Our target is an Xre/MbcA/ParS-like toxin-binding domain protein, an antitoxin from Legionellales; the stretch used here may be only one domain of it. Antitoxins of this kind neutralize a partner toxin.

Target sequence: MNISENIQPRKNLVLTKAFCNLAKFYSLTGKDIKHITGISEAGFTRLNQGVKFISPDTKEGEMALLLLRVYRSLNSLVGNNHEKAKRWLNSRNQYFKKTPLEEMATVAGLVSVVNYLDAMRGKL

The site is mostly helical. Greasy residues (Leu13, Val14, Ala18, Leu68) lie among positively charged ones (Arg10, Lys11, Lys17, Arg72), with Asn21, Phe25 and Tyr71 close by. The binder is a nanobody, which grips mainly through three loops, CDR1 to CDR3, and is numbered sequentially along its chain.

Starting binder: EVQLQESGGGLVQAGGSLRLSCAASGRTDDLFVMGWFRQAPGKEREFVAEIYLDDGNTYYADSVKGRFTISRDNAKNTVYLQMNSLKPEDTAVYYCAAAYVYDPFEYYWGQGTQVTVSS

In silico complex, binder last:
């Protein structure tokens, strides 16, 4: 009985599509993706072409899921306005003392941005 | 949050056809996938079909390939499941499902519509 085998390929497809959409919504470059997730620029191209997939069970998948959490919180705070979200990501933030996009270039920084945005949602 | 309403279920003879509809309302921005799952009595809910709203690509469970077709009406935020060559084994409650791009593994569910395939 291989019922579970159909679930894993579907999870990889779902994550990959969501991640690529996020990158498009926020105009993230291959370099941004590499700095945030570790996925190479060539790898990102293959993800967009539909010939490579991210597994949620890998380190790259964990980073992709964290970036999706950033999107969820930020998109909610700006009322689904991607242009406002992009301005926030690229503007110096007093808490981080750099842009949030720059802050996300390390694992600790990515987690800090997730936590910051979640806290901002809780205050509202 | 998105709200999903299924319709089109009913009783049909084996070999017959039925078309299910699912209308999405409420917050529909950022939906990226809609689809159908089904649950027979005493069994776990299982995947049937899904369509990705960004590119229109469709995917099916092996048990329904060639018999079921998922499609969408972009203007109405509605997806359809055309079910042909129905078998008694297709008897189940059919649930519409949707997920937002930012929470791709967190499905929202409709109330379900009963499909019964007799004899």
């Amino acid at each position: 009985m291989n019922i579970s085998e159909n679930i894993q390929p579907r999870k990889n497809l779902v994550l990959t599509k969501a991640f690529c959409n996020l990158a498009k919504f926020y105009s993230l470059t291959g370099k941004d993706i590499k700095h945030i997730t570790g996925i190479s620029e060539a790898g990102f191209t293959r993800l967009n072409q539909g010939v490579k997939f991210i597994s949620p069970d890998t380190k790259e998948g964990e980073m992709a899921l964290l970036l999706l959490r950033v999107y969820r919180s930020l998109n909610s705070l700006v009322g689904n306005n991607h242009e406002k979200a992009k301005r926030w990501l690229n503007s110096r933030n007093q808490y981080f003392k750099k842009t949030p996009l720059e802050e996300m270039a390390t694992v600790a920084g990515l987690v800090s941005v997730v936590n910051y945005l979640d806290a901002m949602r809780g205050k509202l | 949050e998105v709200q999903l309403q299924e319709s089109g279920g009913g009783l049909v003879q084996a070999g017959g056809s039925l078309r299910l509809s699912c209308a999405a309302s409420g917050r529909t921005d950022d939906l990226f996938v809609m689809g159908w799952f089904r649950q027979a009595p005493g069994k776990e809910r299982e995947f049937v079909a899904e369509i990705y709203l960004d590119d229109g690509n469709t995917y099916y469970a092996d048990s329904v390939k060639g018999r079921f077709t998922i499609s969408r009406d972009n203007a109405k935020n509605t997806v359809y499941l055309q079910m042909n060559s129905l078998k008694p084994e297709d008897t189940a409650v059919y649930y519409c499902a949707a997920a937002y791009v930012y929470d791709p593994f967190e499905y929202y569910w409709g109330q379900g519509t009963q499909v019964t395939v007799s004899s």

At the start, binder Glu50, Asp55 and Asp103 form salt bridges with target Arg10, Lys17 and Arg72. Structures and outcomes alike are computed, not measured: each verdict on binding reflects how a structure prediction model scores that variant's interface. Each step edits the reference, meaning the best design so far.

## Step 1: positions 30, 102 and 107

**Problem.** Would Asp30Gly in CDR1, with Tyr102Asp and Tyr107Pro in CDR3, be a step backward for this binder?

**Solution.** Yes, predicted binding worsens, and the reference stays. Asp30 had hydrogen bonds to the target's Tyr71 and Asn75, and Tyr107 had one to Arg10; Gly30 and Pro107 hold nothing steadily. Asp102 still touches Tyr71 and Arg72, as Tyr102 did. The lost polar contacts probably matter, though the three edits can't be separated.

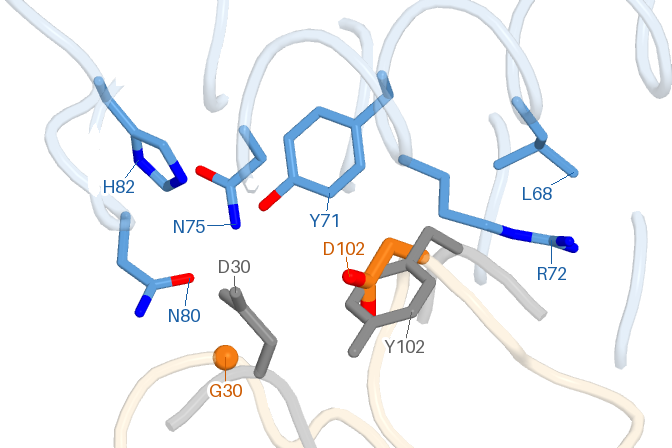
Asp30Gly and Tyr102Asp, with the old side chains in gray, the new in orange, and target residues including Tyr71, Arg72 and Asn75 in blue. The close-ups each come from a single predicted structure, whose polar contacts are dashed; the text goes by what most predictions agree on, which may be fewer bonds.

## Step 2: positions 52, 102 and 103

**Problem.** Does the binder bind the target better with Tyr52Glu in CDR2 and Tyr102His and Asp103Met in CDR3?

**Solution.** No, much worse by prediction, so the reference is kept. Tyr52 had covered the target's Leu13 and Lys17, Tyr102 had touched Tyr71 and Arg72, and Asp103 had paired with Arg72. The model can't place the new complex reliably, so no new contacts can be read. Uncharged Met103 cannot replace that salt bridge, which may be part of the trouble.

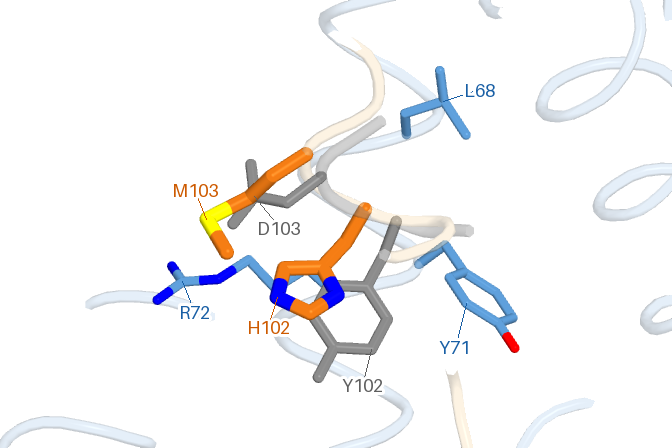
Tyr102His and Asp103Met, near target Leu68, Tyr71 and Arg72.

## Step 3: positions 30, 32 and 103

**Problem.** What is the impact of Asp30Asn and Phe32Pro in CDR1, together with Asp103Thr in CDR3, on the binding strength of this binder?

**Solution.** Predicted binding strength drops steeply, and the reference stands. Before the edits, Asp30 bonds to the target's Tyr71 and Asn75, Phe32 rests against Ala18, and Asp103 pairs with Arg72. Again the predicted placement is too uncertain to interpret. Thr103, like Met103 before it, has no charge to offer Arg72, a likely but unproven handicap.

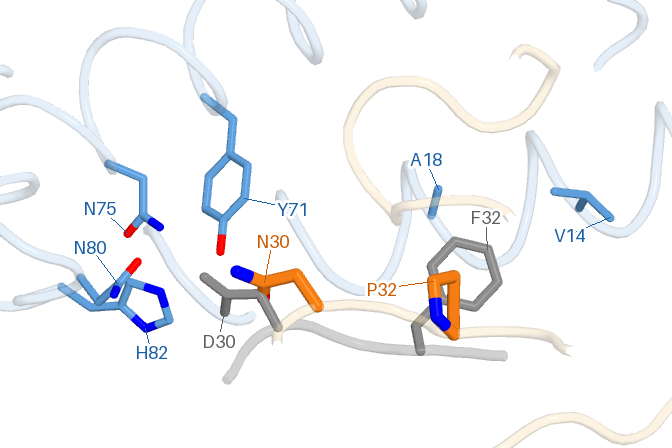
Asp30Asn and Phe32Pro, near target residues including Ala18, Tyr71 and Asn75.

## Step 4: positions 54, 101 and 102

**Problem.** Would Asp54Ser in CDR2, with Val101Leu and Tyr102Asp in CDR3, be a step backward for this binder?

**Solution.** No, a step forward by prediction, and this design becomes the reference. Ser54 keeps Asp54's hydrogen bond to the target's Asn21. Leu101 keeps Val101's contacts with Ala18, Phe25 and Tyr71 and adds Asn21. Asp102 stays beside Tyr71 and Arg72, where its negative charge plausibly helps, yet the same edit sat in the weaker set of step 1. Asp30 loses its hydrogen bonds here, so the gain isn't a simple tally of contacts.

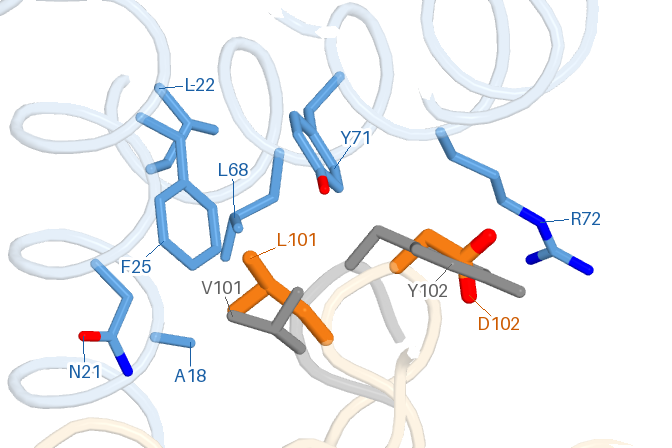
Val101Leu and Tyr102Asp, near target residues including Ala18, Asn21, Phe25 and Arg72.

## Step 5: position 32

**Problem.** Does the binder bind the target better with Phe32Leu in CDR1?

**Solution.** Yes, better by prediction, and the edit is carried forward. Phe32 lay against the target's Lys17, Ala18 and Asn21; Leu32 keeps the first two. Elsewhere, Asp30 regains its hydrogen bond to Tyr71, Pro104 reaches Val14 and Phe105 reaches Pro56. A smaller greasy side chain seems to suit this spot, and since the edit is alone, it earns the credit.

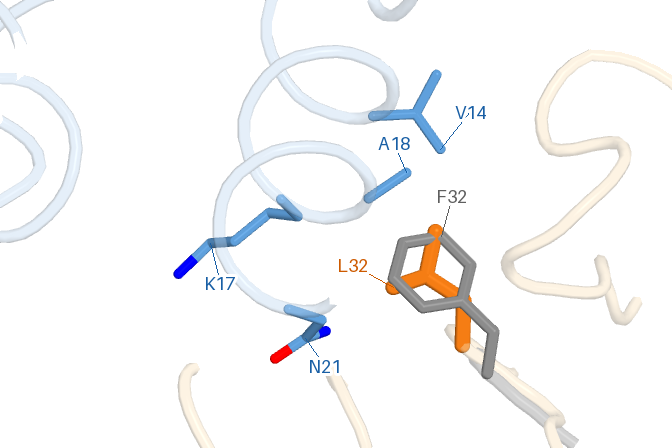
Phe32Leu, near target Val14, Lys17, Ala18 and Asn21.

## Step 6: position 57

**Problem.** What is the impact of Asn57Asp in CDR2 on the binding strength of this binder?

**Solution.** Predicted binding strength increases, and Asp57 joins the reference. Asn57 made only fleeting contact with the target's Lys17; Asp57 forms a salt bridge with it. The likely reason is simple: a negative charge now faces a positive one.

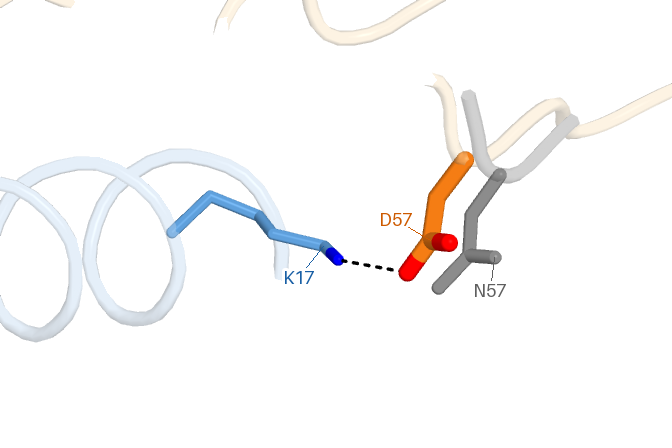
Asn57Asp, near target Lys17.

## Step 7: position 32 again

**Problem.** Would Leu32Glu in CDR1 be a step backward for this binder?

**Solution.** Yes, predicted binding worsens greatly, and Leu32 stays. Glu32 still touches the target's Lys17 and Ala18, and its side chain even gains a hydrogen bond to Ala18's backbone. But Asp30 loses Tyr71, and Phe105 loses Val14. A charged group probably pays too much for leaving water at a spot that favors a greasy one, even with Lys17 near.

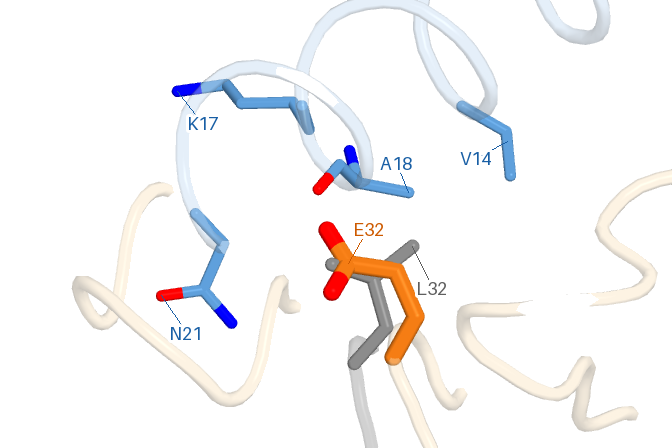
Leu32Glu, near target Val14, Lys17, Ala18 and Asn21.

## Step 8: positions 30, 52 and 104

**Problem.** Does the binder bind the target better with Asp30Val in CDR1, Tyr52Asp in CDR2 and Pro104Tyr in CDR3?

**Solution.** No, far worse by prediction; the reference is unchanged. Val30 trades Tyr71 for Arg72. Asp52 gains a salt bridge with the target's Lys17 but gives up Leu13. Tyr104 keeps Val14, loses Ala18 and Leu68, and meets Lys11 and Leu15 instead. The whole binder shifts, and Leu32 leaves Lys17 and Ala18. Bulky Tyr104 may force that move, but the set can't prove it.

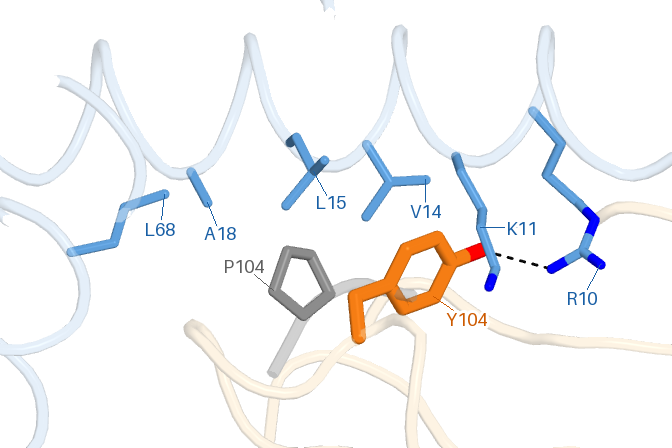
Pro104Tyr, near target residues including Lys11, Val14, Ala18 and Leu68.

## Step 9: positions 29, 32 and 52

**Problem.** What is the impact of Asp29Leu and Leu32Glu in CDR1, with Tyr52Leu in CDR2, on the binding strength of this binder?

**Solution.** Predicted binding strength falls sharply, and the reference holds. It has Asp29 bonded to the target's Asn80, Leu32 on Lys17 and Ala18, and Tyr52 on Leu13 and Lys17. The new arrangement is too uncertain to read. Leu32Glu was already very costly alone, so it probably contributes; the other two remain unjudged.

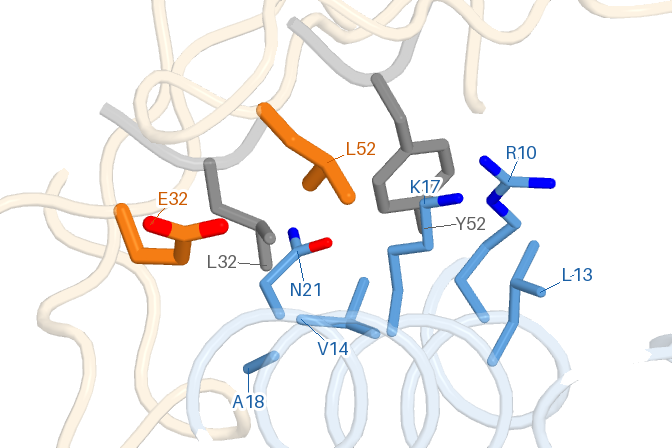
Leu32Glu and Tyr52Leu, near target residues including Leu13, Lys17 and Ala18.

## Step 10: positions 30, 54 and 104

**Problem.** Would Asp30Glu in CDR1, Ser54Gly in CDR2 and Pro104Val in CDR3 be a step backward for this binder?

**Solution.** Yes, predicted binding worsens, and the reference remains. Glu30 keeps both the hydrogen bond and the contact with the target's Tyr71. Gly54, lacking a side chain, loses Ser54's bond to Asn21. Val104 holds Val14 but drops Ala18 and Leu68. The losses at 54 and 104 are the likelier causes, though neither is isolated.

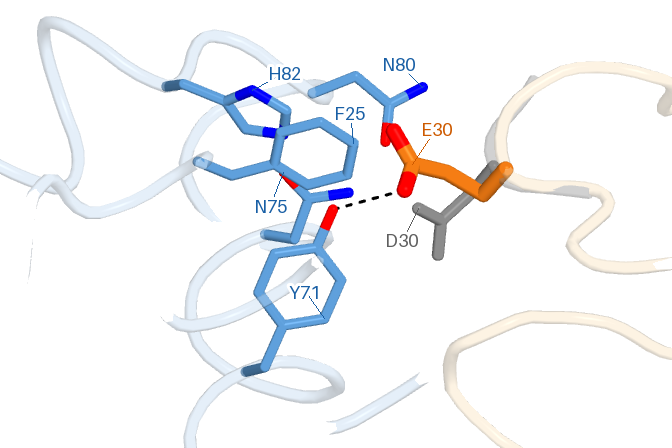
Asp30Glu, near target residues including Phe25, Tyr71 and Asn75.

## Step 11: positions 30, 59 and 107

**Problem.** Does the binder bind the target better with Asp30Lys in CDR1, Tyr59Leu in CDR2 and Tyr107Trp in CDR3?

**Solution.** No, worse by prediction, so nothing carries over. Lys30 loses Asp30's hydrogen bond to the target's Tyr71. Leu59 keeps Leu13 but swaps Lys17 for Arg10. Trp107 rests against Arg10, where Tyr107 had no steady contact in the reference. Added contacts don't rescue the set; a positive Lys30 on a site rich in positive charge may hurt.

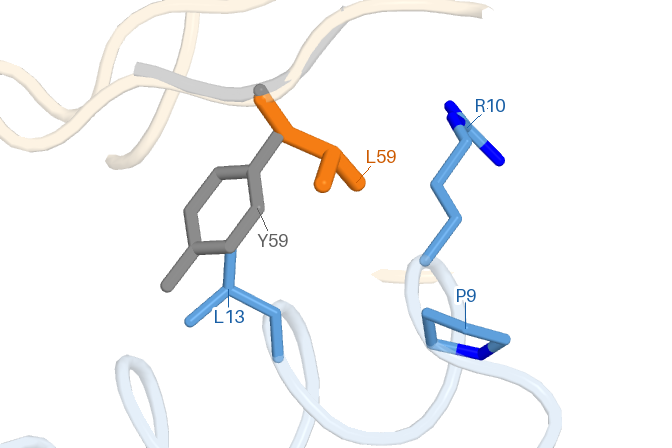
Tyr59Leu, near target Pro9, Arg10 and Leu13, with the old binder laid onto the new pose.

## Step 12: positions 50, 59 and 101

**Problem.** What is the impact of Glu50Gln and Tyr59Trp in CDR2, with Leu101Ser in CDR3, on the binding strength of this binder?

**Solution.** Predicted binding strength is essentially unaffected, and the reference stays. Gln50 still touches the target's Arg10 but, being uncharged, loses the salt bridge. Trp59 holds Leu13, leaves Lys17 and reaches Pro9 and Arg10. Ser101 gives up Ala18 and Phe25, keeps Tyr71 and bonds to Asn21. Losses and gains may cancel.

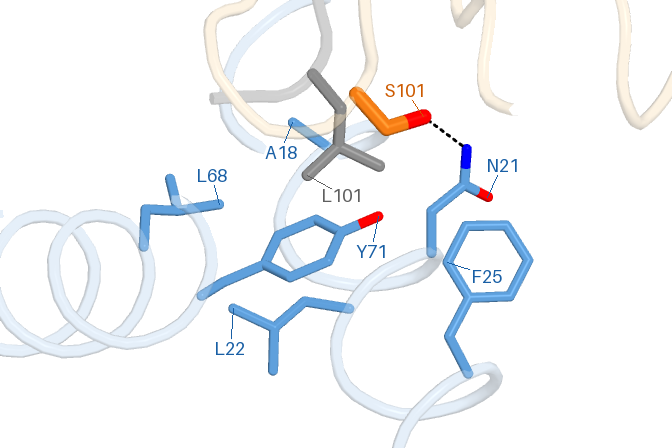
Leu101Ser, near target residues including Ala18, Asn21, Phe25 and Tyr71.

## Step 13: positions 30, 54 and 105

**Problem.** Would Asp30Phe in CDR1, Ser54Gln in CDR2 and Phe105Leu in CDR3 be a step backward for this binder?

**Solution.** No, a predicted step forward, and all three edits enter the reference. Phe30 leaves the target's Tyr71 for Asn80. Gln54 swaps Ser54's hydrogen bond for side-chain contact with Asn21. Leu105 keeps Lys11 and Pro56, loses Val14 and Leu15, and gains Leu65. Leu32 now meets Val14, and Pro104 meets Leu15. The contacts don't show which edit helps.

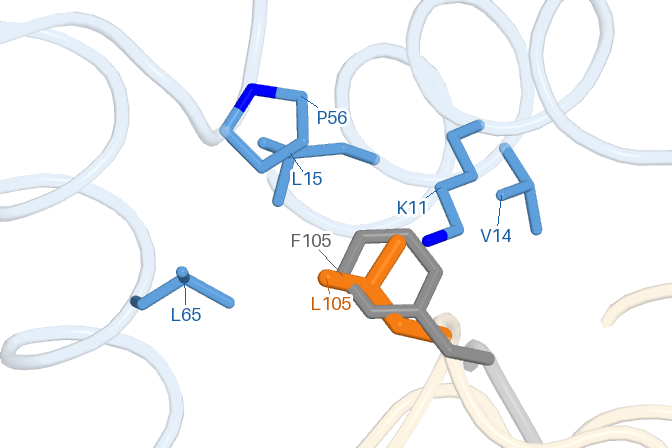
Phe105Leu, near target Lys11, Val14, Leu15, Pro56 and Leu65.

## Step 14: positions 33, 57 and 104

**Problem.** Does the binder bind the target better with Val33Gly in CDR1, Asp57Ile in CDR2 and Pro104Val in CDR3?

**Solution.** No, worse by prediction, and the reference is retained. Position 33 has no steady target contact before or after. Ile57 loses the salt bridge with the target's Lys17, a probable cost given what Asp57 brought alone. Val104 keeps Val14, Leu15 and Leu68 but drops Ala18.

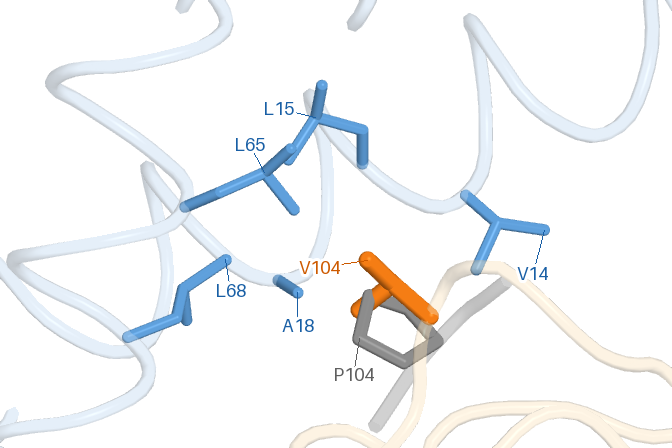
Pro104Val, near target Val14, Leu15, Ala18, Leu65 and Leu68.

## Step 15: positions 30, 53 and 101

**Problem.** What is the impact of Phe30Asp in CDR1, Leu53Phe in CDR2 and Leu101Thr in CDR3 on the binding strength of this binder?

**Solution.** Predicted binding strength increases, and this becomes the reference. Asp30 recovers its hydrogen bond to the target's Tyr71. Thr101 keeps Ala18 and Tyr71 and trades its contact with Phe25 for a hydrogen bond to Asn21, while Gln54 now reaches Phe25. Phe53, like Leu53, has no steady contact. The regained polar bonds may help, but credit stays shared.

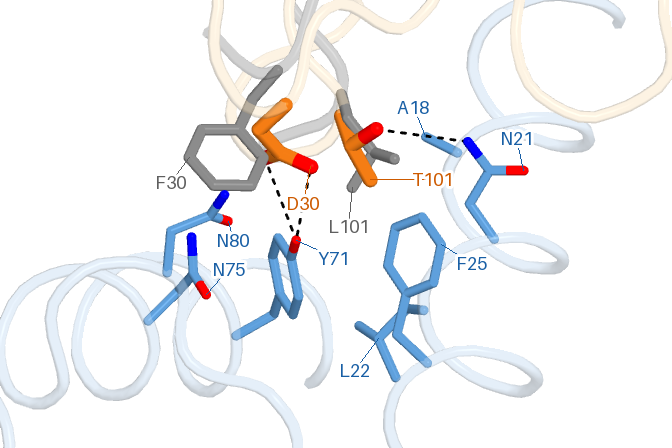
Phe30Asp and Leu101Thr, near target residues including Ala18, Asn21, Phe25 and Tyr71.

## What this target wants

The design from step 15 is the overall best, predicted to bind far better than the start.

Final binder: EVQLQESGGGLVQAGGSLRLSCAASGRTDDLLVMGWFRQAPGKEREFVAEIYFQDGDTYYADSVKGRFTISRDNAKNTVYLQMNSLKPEDTAVYYCAAAYTDDPLEYYWGQGTQVTVSS

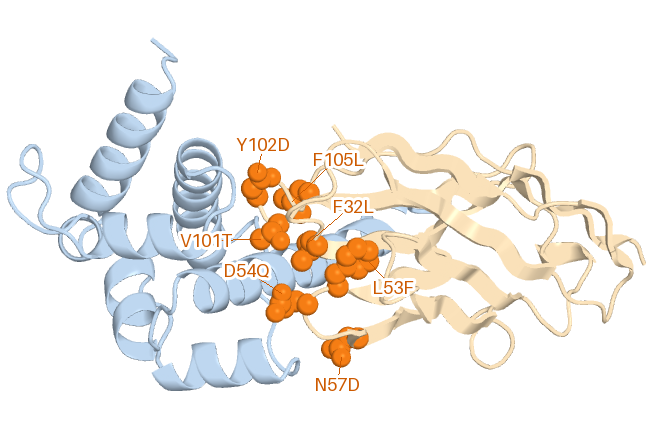
The whole final complex, with the target in pale blue, the binder in pale orange, and side chains that differ from the start as orange spheres.

What do the predictions favor? First, negative charge facing the target's positive residues. Asp57 opposite Lys17 is the clearest case, since it helped alone. Asp103 opposite Arg72 is worth keeping: both sets that removed it fell far. Glu50 and Asp55 complete the pattern, although the set that neutralized Glu50 came out even.

Second, a compact greasy residue at 32, over Lys17 and Ala18. Leu beat Phe there, and Glu failed badly, each tested alone.

Third, Tyr52 and Pro104 over the greasy center. Every set that replaced either lost ground, though always in company with other edits.

Other positions look more tolerant. Position 101 did well in sets carrying Leu or Thr, and 54 in sets carrying Ser or Gln, while Gly54 appeared in a weaker one. At 30, both Asp and Phe arrived with gains, so its best choice stays open. Leu105 and Asp102 belong to the best design, but neither is proven alone.

What should be avoided? Chiefly, charge at 32 and the loss of acidic partners for Lys17 and Arg72. And a new contact is no guarantee: several weaker variants gained some too.